Scientist: What is the target?

Colleague: An ArsR-family helix-turn-helix transcriptional regulator from Geotalea, possibly just one domain of it.

Scientist: The target sequence is: MTVEEQALLIRILGHPVRLRIVTELGDRCVCVKEMWQHLCLPQAVVSQHLKVLKESGIVTARREGTRVCYSLQAELMAELVTVLSPRKVPAPCASDPSGRQ

Our starting nanobody, numbered sequentially like the target, is: QVQLQESGGGLVQAGGSLRLSCAASGTTFRNNPMGWYRQAPGKQREWVAGILSSGYTNYADFVKGRFTISRDNAKNTVFLQMNSLKPEDTAVYYCNRLLQGLDGEEDPWGKGTQVTVSS

The two are predicted to dock like this:
Amino acid sequence: MTVEEQALLIRILGHPVRLRIVTELGDRCVCVKEMWQHLCLPQAVVSQHLKVLKESGIVTARREGTRVCYSLQAELMAELVTVLSPRKVPAPCASDPSGRQ
Amino acid sequence: QVQLQESGGGLVQAGGSLRLSCAASGTTFRNNPMGWYRQAPGKQREWVAGILSSGYTNYADFVKGRFTISRDNAKNTVFLQMNSLKPEDTAVYYCNRLLQGLDGEEDPWGKGTQVTVSS
Repeated sequence: MTVEEQALLIRILGHPVRLRIVTELGDRCVCVKEMWQHLCLPQAVVSQHLKVLKESGIVTARREGTRVCYSLQAELMAELVTVLSPRKVPAPCASDPSGRQ
Repeated sequence: QVQLQESGGGLVQAGGSLRLSCAASGTTFRNNPMGWYRQAPGKQREWVAGILSSGYTNYADFVKGRFTISRDNAKNTVFLQMNSLKPEDTAVYYCNRLLQGLDGEEDPWGKGTQVTVSS
């Protein structure tokens, strides 16, 4: 992913309802009706946020008979976790004249 | 500013195929997630397919299995291969960055390309 794509996906996750949906899914596949009930949110609200998450690629949908179930896109989520993980900070743009040992 | 030019539409019989193209000017195309949208007369524009710069793809439920999105970052072009076309696919097709309308922000749209599927 590019930094533009990473930033877009992080911005999408920066909504409380979408973050709760992602946490609810975890490593499982959860059907939409169970999601409404567990989150205690109206169907229309959950469906609206699932549409955003699906268009971004953060979630995928699968049809199970008459029900639609969602899961996280594991590879995309793993990349986001890597972006957010602590890592060594590059040297500042200004040179470092420090002579201390 | 990015300018978008869709092409490849036309009249085709049900069951037929078309390949849509979208040429983008500017350097922001290859760094951004791109998608195809469609709008039938009197209806809202709807998302069809999306593709990340890495090639990861996602599709709306109604088109999965029949359409394939792809991109050529060197040519700043995105494609939609449409197979097994149905009359319900009749619409003007547009390309753009994904998630138009997020936070009330929307990039300019191109003119689109008309796809008409006869029975």

Where does it sit?

Colleague: Against the target's N-terminal helix, the stretch around K54 to S56, and Q73. All structures and binding outcomes here are computed, not measured.

Scientist: Would you expect L99V, in CDR3, to destabilise the complex?

Colleague: No, the complex is likely stabilised, so this becomes the current lead. Valine keeps leucine's contacts with target E55 and S56 but gives up L8, I12 and V52, while binder L102 picks up I12. These contacts don't clearly explain the gain.

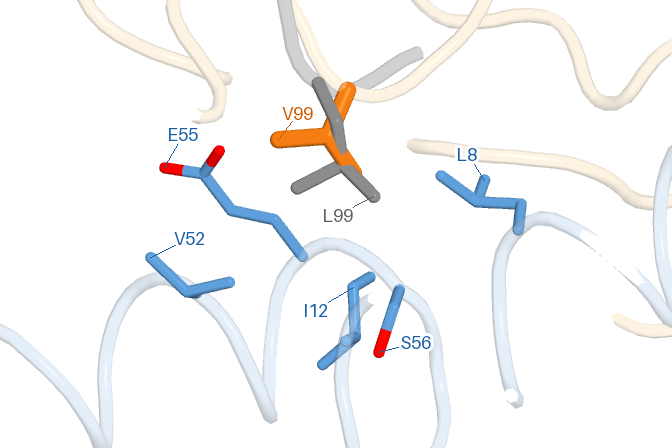
L99V beside target L8, I12, V52, E55 and S56, with the old side chain gray, the new one orange and target residues blue. Only one of the repeated predictions is pictured each time, with dashes for its possible hydrogen bonds; only those that persist from model to model count as bonds in the text.

Scientist: True or false: compared with the current lead, L52R+L102N changes binding very little.

Colleague: False; predicted binding deteriorates sharply. In CDR2, arginine trades packing against target M1, E5 and L76 for a hydrogen bond to the S56 backbone. In CDR3, asparagine loses leucine's hold on target R11 and I12, and binder D103 and E105 lose their salt bridges to R11. Either mutation could be responsible.

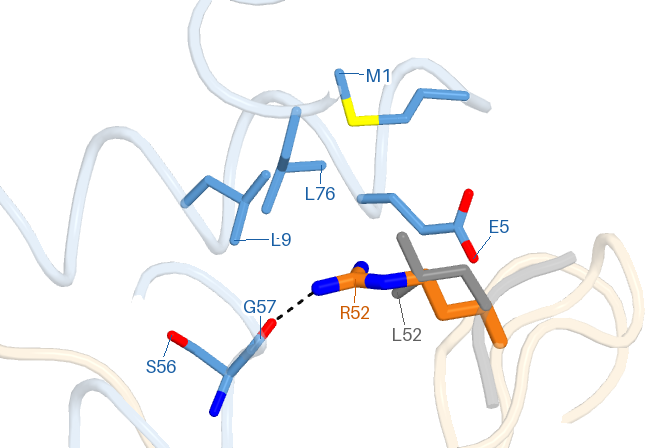
L52R near target M1, E5, S56 and L76.

Scientist: Say what S53L+Y56F, both in CDR2, does to the interaction.

Colleague: It loosens the modelled interaction. Leucine rests against target T2 and E5 and keeps a backbone hydrogen bond to E5, but loses serine's side-chain bond. Phenylalanine loses tyrosine's hydrogen bond to target Q73 and its packing there and on L76. Both mutations remove a hydroxyl, which may be the cost.

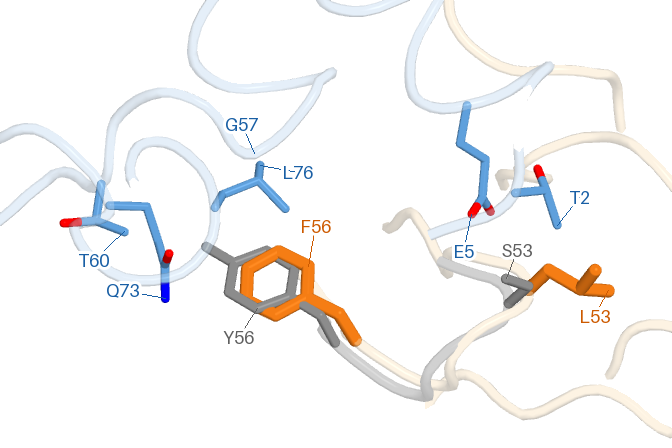
Y56F and S53L near target T2, E5, Q73 and L76.

Scientist: True or false: Y56S+N58S+V99G would cost the binder some binding.

Colleague: True, binding is predicted to fall. All three side chains shrink. Position 56 lets go of the target, 58 loses its hydrogen bond to the target K54 backbone, and glycine only grazes L8 where valine met E55 and S56. A new contact between binder N32 and target E4 apparently cannot compensate.

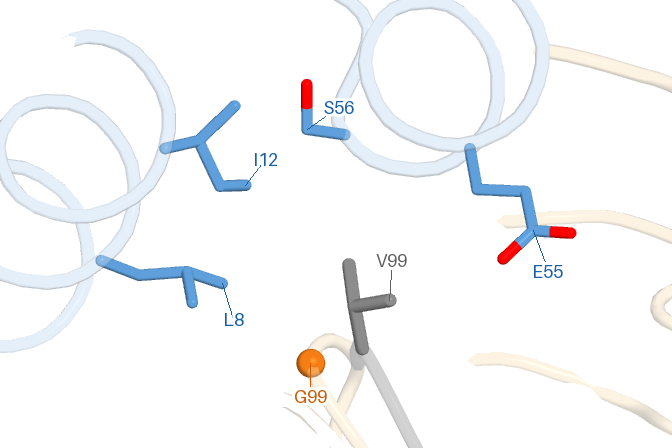
V99G near target L8, I12, E55 and S56.

Scientist: V99F: keep or toss, binding-wise?

Colleague: Toss; predicted binding worsens. The ring reaches target L8 and I12 and retains S56, but loses E55. Binder P33 also gains L8, so extra hydrophobic contact is no guarantee of improvement in this pose.

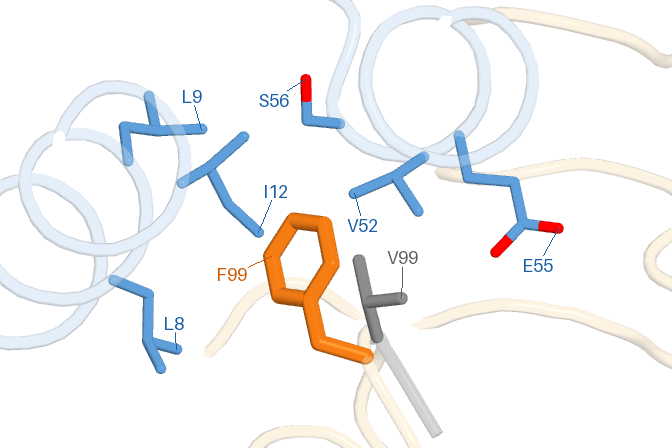
V99F near target L8, I12, E55 and S56.

Scientist: Would P33S+L98F make the binder better?

Colleague: Probably not; it looks far worse. In CDR1, serine hydrogen-bonds to target E5 where proline packed against it, and F98 in CDR3 leans on E55, which leucine only brushed. But binder V99 loses target E55 and S56, and D103 loses its R11 salt bridge, suggesting that CDR3 is displaced.

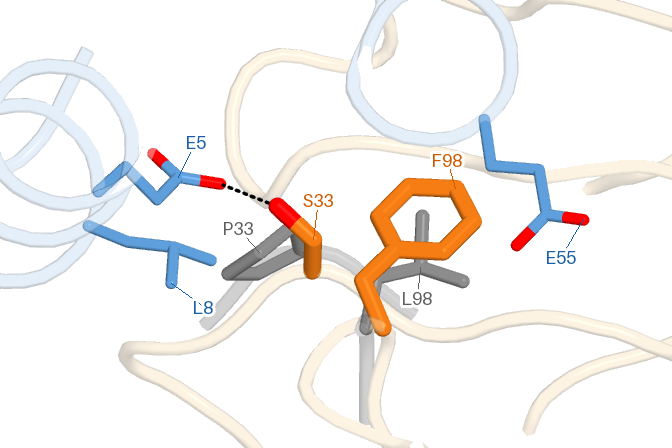
L98F and P33S near target E5, L8 and E55.

Scientist: Would you expect N31K+L52R+S53M+Y56F to destabilise the complex?

Colleague: Yes, it is likely destabilised badly, with no reliable pose predicted. The replaced CDR1 and CDR2 residues hydrogen-bonded to target T2, E5 and Q73 and packed against M1 and L76. I can't single out one mutation.

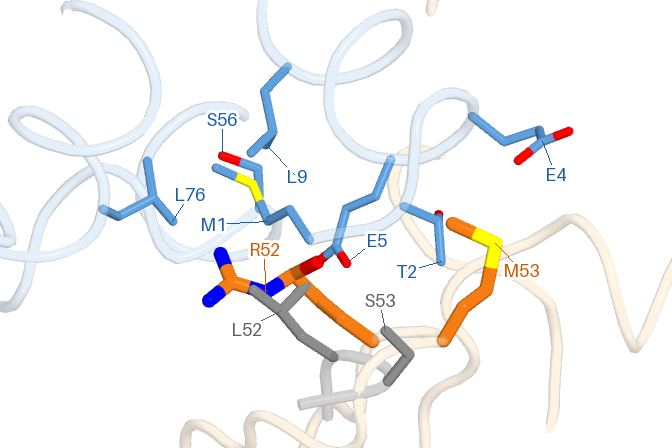
L52R and S53M near target M1, T2, E5 and L76.

Scientist: True or false: L52I changes binding very little.

Colleague: True, in the prediction, and the current lead stays. Isoleucine sits more loosely against the same target residues, M1, E5 and L76, so close packing there seems dispensable in this pose.

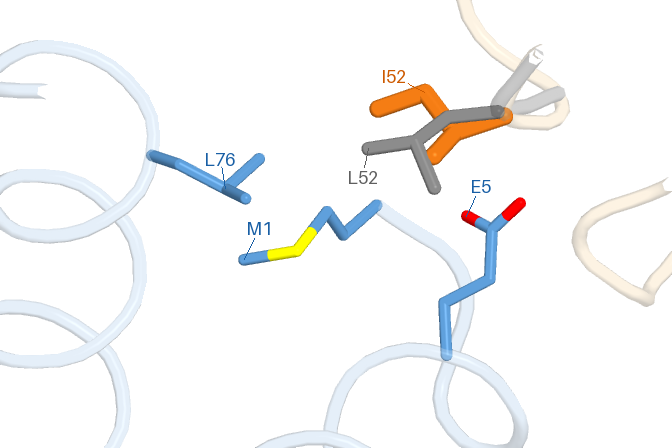
L52I near target M1, E5 and L76.

Scientist: Say what N31G+S53V+Y56L+L98P does to the interaction.

Colleague: The prediction is a looser interaction. Glycine adds a backbone hydrogen bond to target E5, but valine loses serine's side-chain bond to it, and leucine loses Q73 and L76. Proline settles on target S56, while binder V99 moves from E55 and S56 to I12 and V52. The losses seem to outweigh the gains.

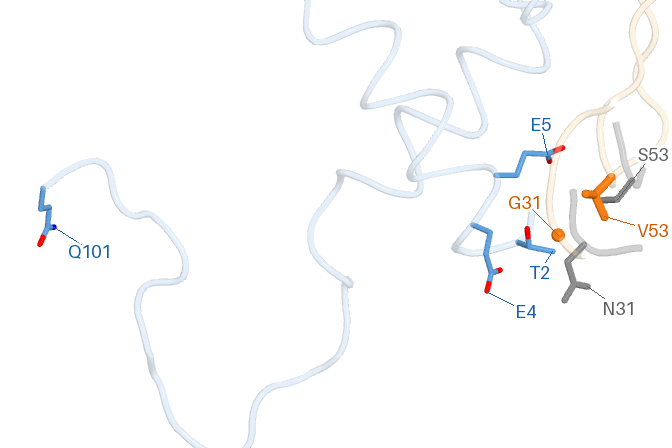
N31G and S53V near target T2, E4 and E5.

Scientist: True or false: L102E would cost the binder some binding.

Colleague: True, the model loses binding. Glutamate forms a salt bridge with target R18 and touches V52, but abandons leucine's packing on R11 and I12. Binder E105 loses its bridge to R11, and binder R97 comes close to that like charge. One new ion pair probably can't repay all that.

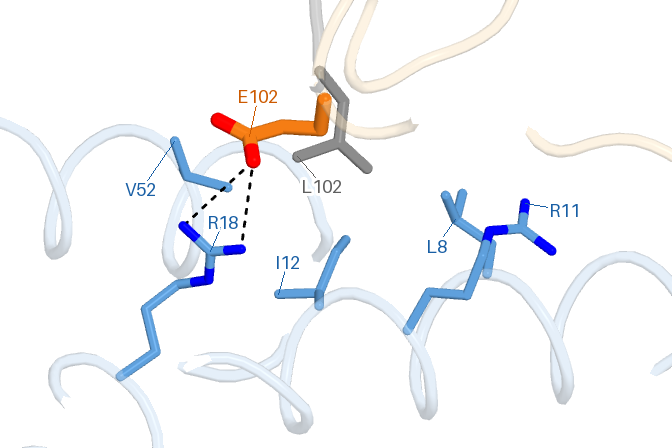
L102E near target R11, I12, R18 and V52.

Scientist: S53R+N58Q: keep or toss?

Colleague: Toss; predicted binding is much worse, with no trustworthy pose. The original residues hydrogen-bonded to target E5 and the K54 backbone. Longer side chains may not fit those bonds, but there are no new contacts to judge by.

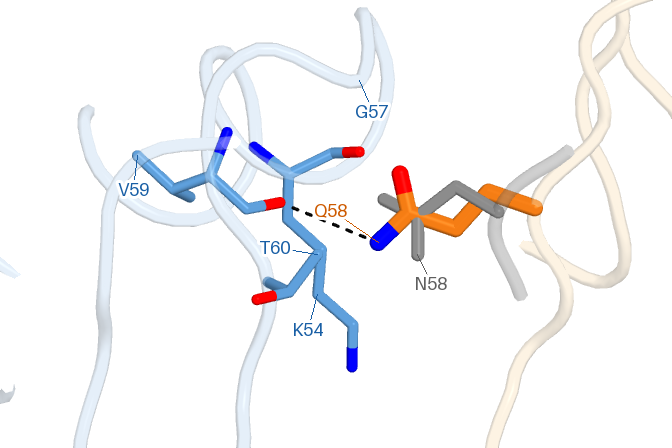
N58Q near target K54, G57, V59 and T60.

Scientist: Would P33H make the binder better?

Colleague: Probably not; it looks far worse, and the model can't place the binder confidently. Proline lay against target E5. As this is the only mutation, I infer that its compact ring or its restraint on the backbone matters.

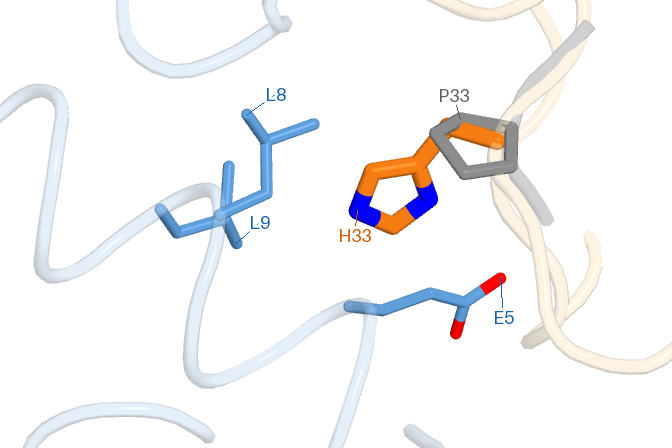
P33H near target E5, L8 and L9.

Scientist: Would you expect T27Y+P33H+L102M to destabilise the complex?

Colleague: Yes, likely severely, again without a dependable pose. Binder T27 had no stable contact, and L102 lay against target R11 and I12. P33H did as much alone, so we learn little about the other two.

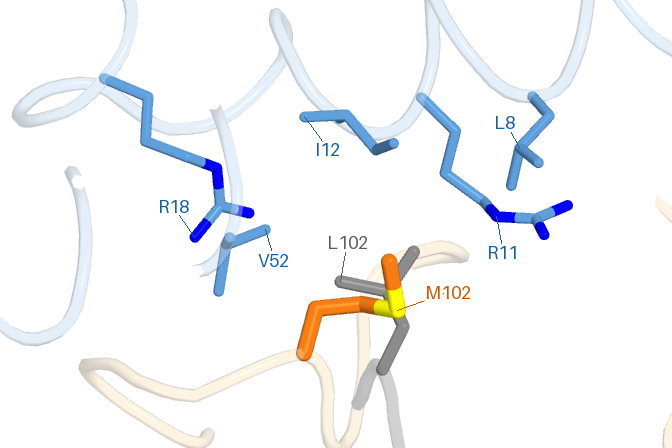
L102M near target L8, R11, I12 and R18.

Scientist: True or false: N31F+Y56S+V99P+D103G changes binding very little.

Colleague: False; predicted binding deteriorates greatly, and no convincing pose emerges. All three CDRs change at residues that held target T2, Q73, L76, E55, S56 and R11, so the cause could lie in several places.

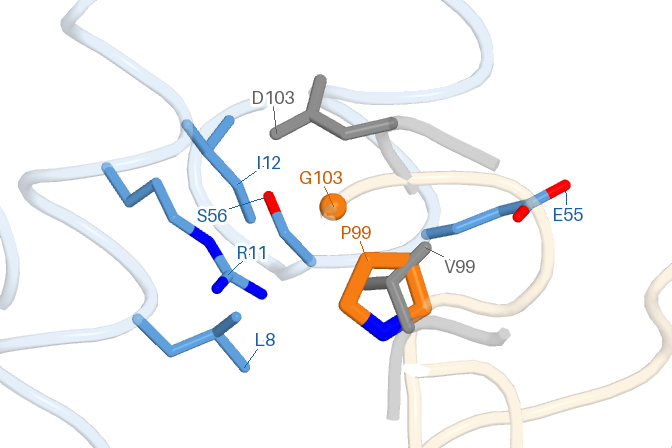
V99P and D103G near target R11, E55 and S56.

Scientist: Say what S53Y+S54K+Y56R+V99F does to the interaction.

Colleague: It tightens the modelled interaction and becomes the current lead. The pose shifts. Binder Y53 swaps serine's hydrogen bonds for packing on target E4, E5 and L8, and binder K54 now bonds to E5 through its backbone. R56 gives up target Q73, keeps L76 and forms a salt bridge with E79. F99 covers target L8, I12, V52, E55 and S56, with a backbone hydrogen bond to E55, which framework Y37 also bonds to. Binder N31 and N58 lose their earlier hydrogen bonds. V99F alone looked worse, so its effect probably depends on the other mutations or the new pose.

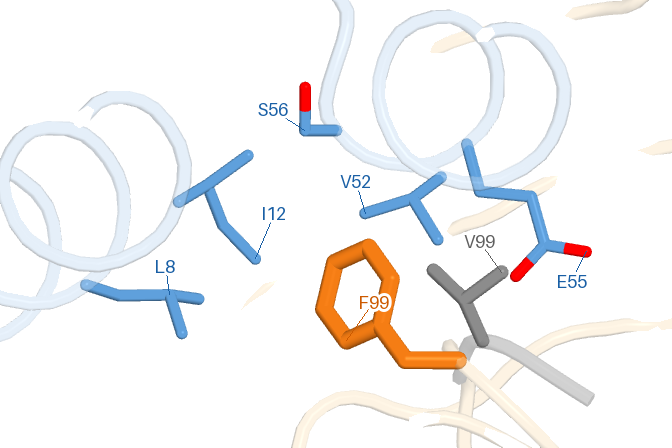
V99F near target L8, I12, V52, E55 and S56, with the earlier binder superposed on this design's pose.

Scientist: True or false: L52Y+N58H would cost the binder some binding.

Colleague: False; it gains predicted binding and becomes the current lead. Tyrosine keeps target E5, exchanges L8 for L9 and hydrogen-bonds to the S56 backbone, which binder N58 did before. Histidine bonds to the backbone of target E55 and G57 and packs along that stretch. Binder Y53 shifts toward target T2. Together the pair seems to satisfy more exposed target backbone.

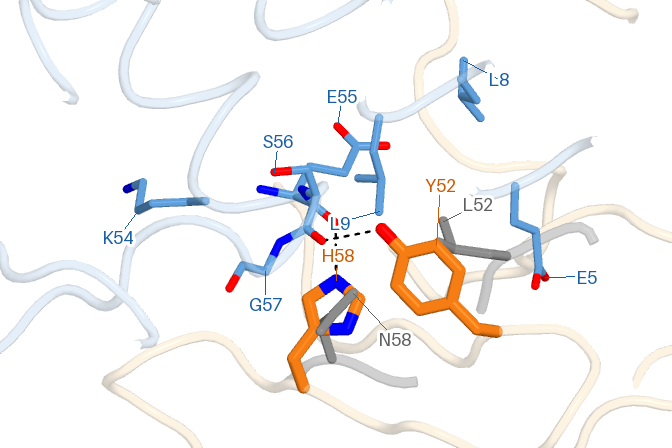
N58H and L52Y near target E5, L9, E55, S56 and G57.

Scientist: P33K+L98R+F99K: keep or toss?

Colleague: Toss; predicted binding drops steeply, leaving no credible pose. Binder P33 and F99 covered target L8, F99 also covered I12, and L98 touched E55. Acidic residues are nearby, but burying positive charges against that nonpolar patch is probably costly.

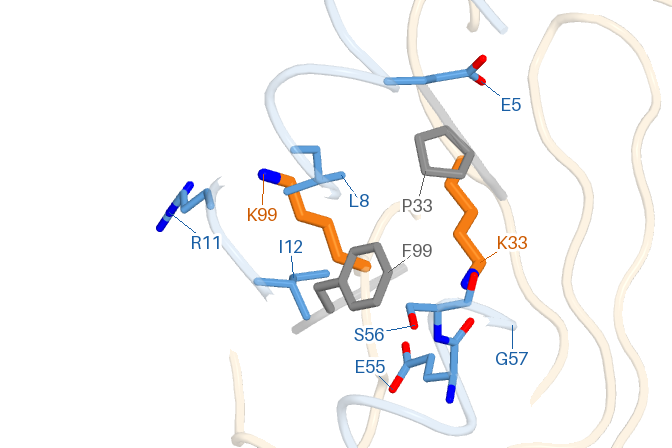
F99K and P33K near target E5, L8, I12 and E55, with the variant superposed on the earlier design's pose.

Scientist: Would T28D+Y53S+F99L make the binder better?

Colleague: Probably, yes, and it becomes the current lead. Restored S53 adds a side-chain hydrogen bond to target E5. Restored L99 keeps phenylalanine's contacts, including the backbone bond to target E55, and adds V52. Binder R56 gains a salt bridge with target E75, though a few packing contacts disappear elsewhere. Position 28 in CDR1 makes no lasting contact before or after, and the credit can't be divided.

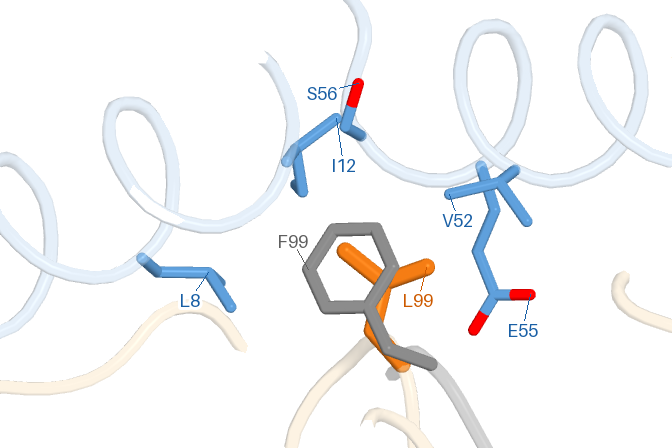
F99L near target L8, I12, V52, E55 and S56.

Scientist: Which design is best overall?

Colleague: That last one, predicted to bind far better than the start, with a confidently modelled interface. It carries T28D+L52Y+S54K+Y56R+N58H, and its sequence is: QVQLQESGGGLVQAGGSLRLSCAASGTDFRNNPMGWYRQAPGKQREWVAGIYSKGRTHYADFVKGRFTISRDNAKNTVFLQMNSLKPEDTAVYYCNRLLQGLDGEEDPWGKGTQVTVSS

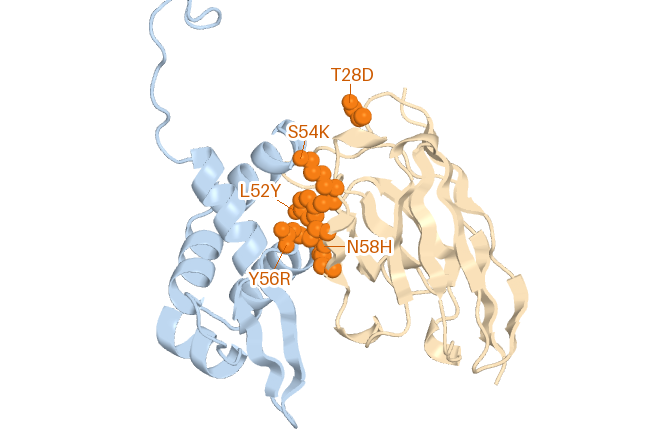
The final complex, with the target pale blue, the binder pale orange and side chains that differ from the start as orange spheres.

Scientist: So what does this target want from a binder?

Colleague: The predictions favor a hydrophobic residue at binder 99, over target L8, I12 and V52. The best size depends on context, with leucine in the final pose. They favor proline at 33 against target E5 and L8, serine at 53 bonding to E5, and N31 bonding to T2 through its backbone.

The target backbone from E55 to G57 suits hydrogen-bonding rings, here Y52 and H58, with framework Y37 and W47 supporting at E55. At the edges, the favored design pairs binder R56 with target E75 and D103 with R11.

They disfavor histidine at 33 and glutamate at 102. Less certainly, since these came in combinations, avoid positive charges over the hydrophobic patch, arginine at 52, and residues at 56 that offer neither a hydrogen bond nor a salt bridge to the target.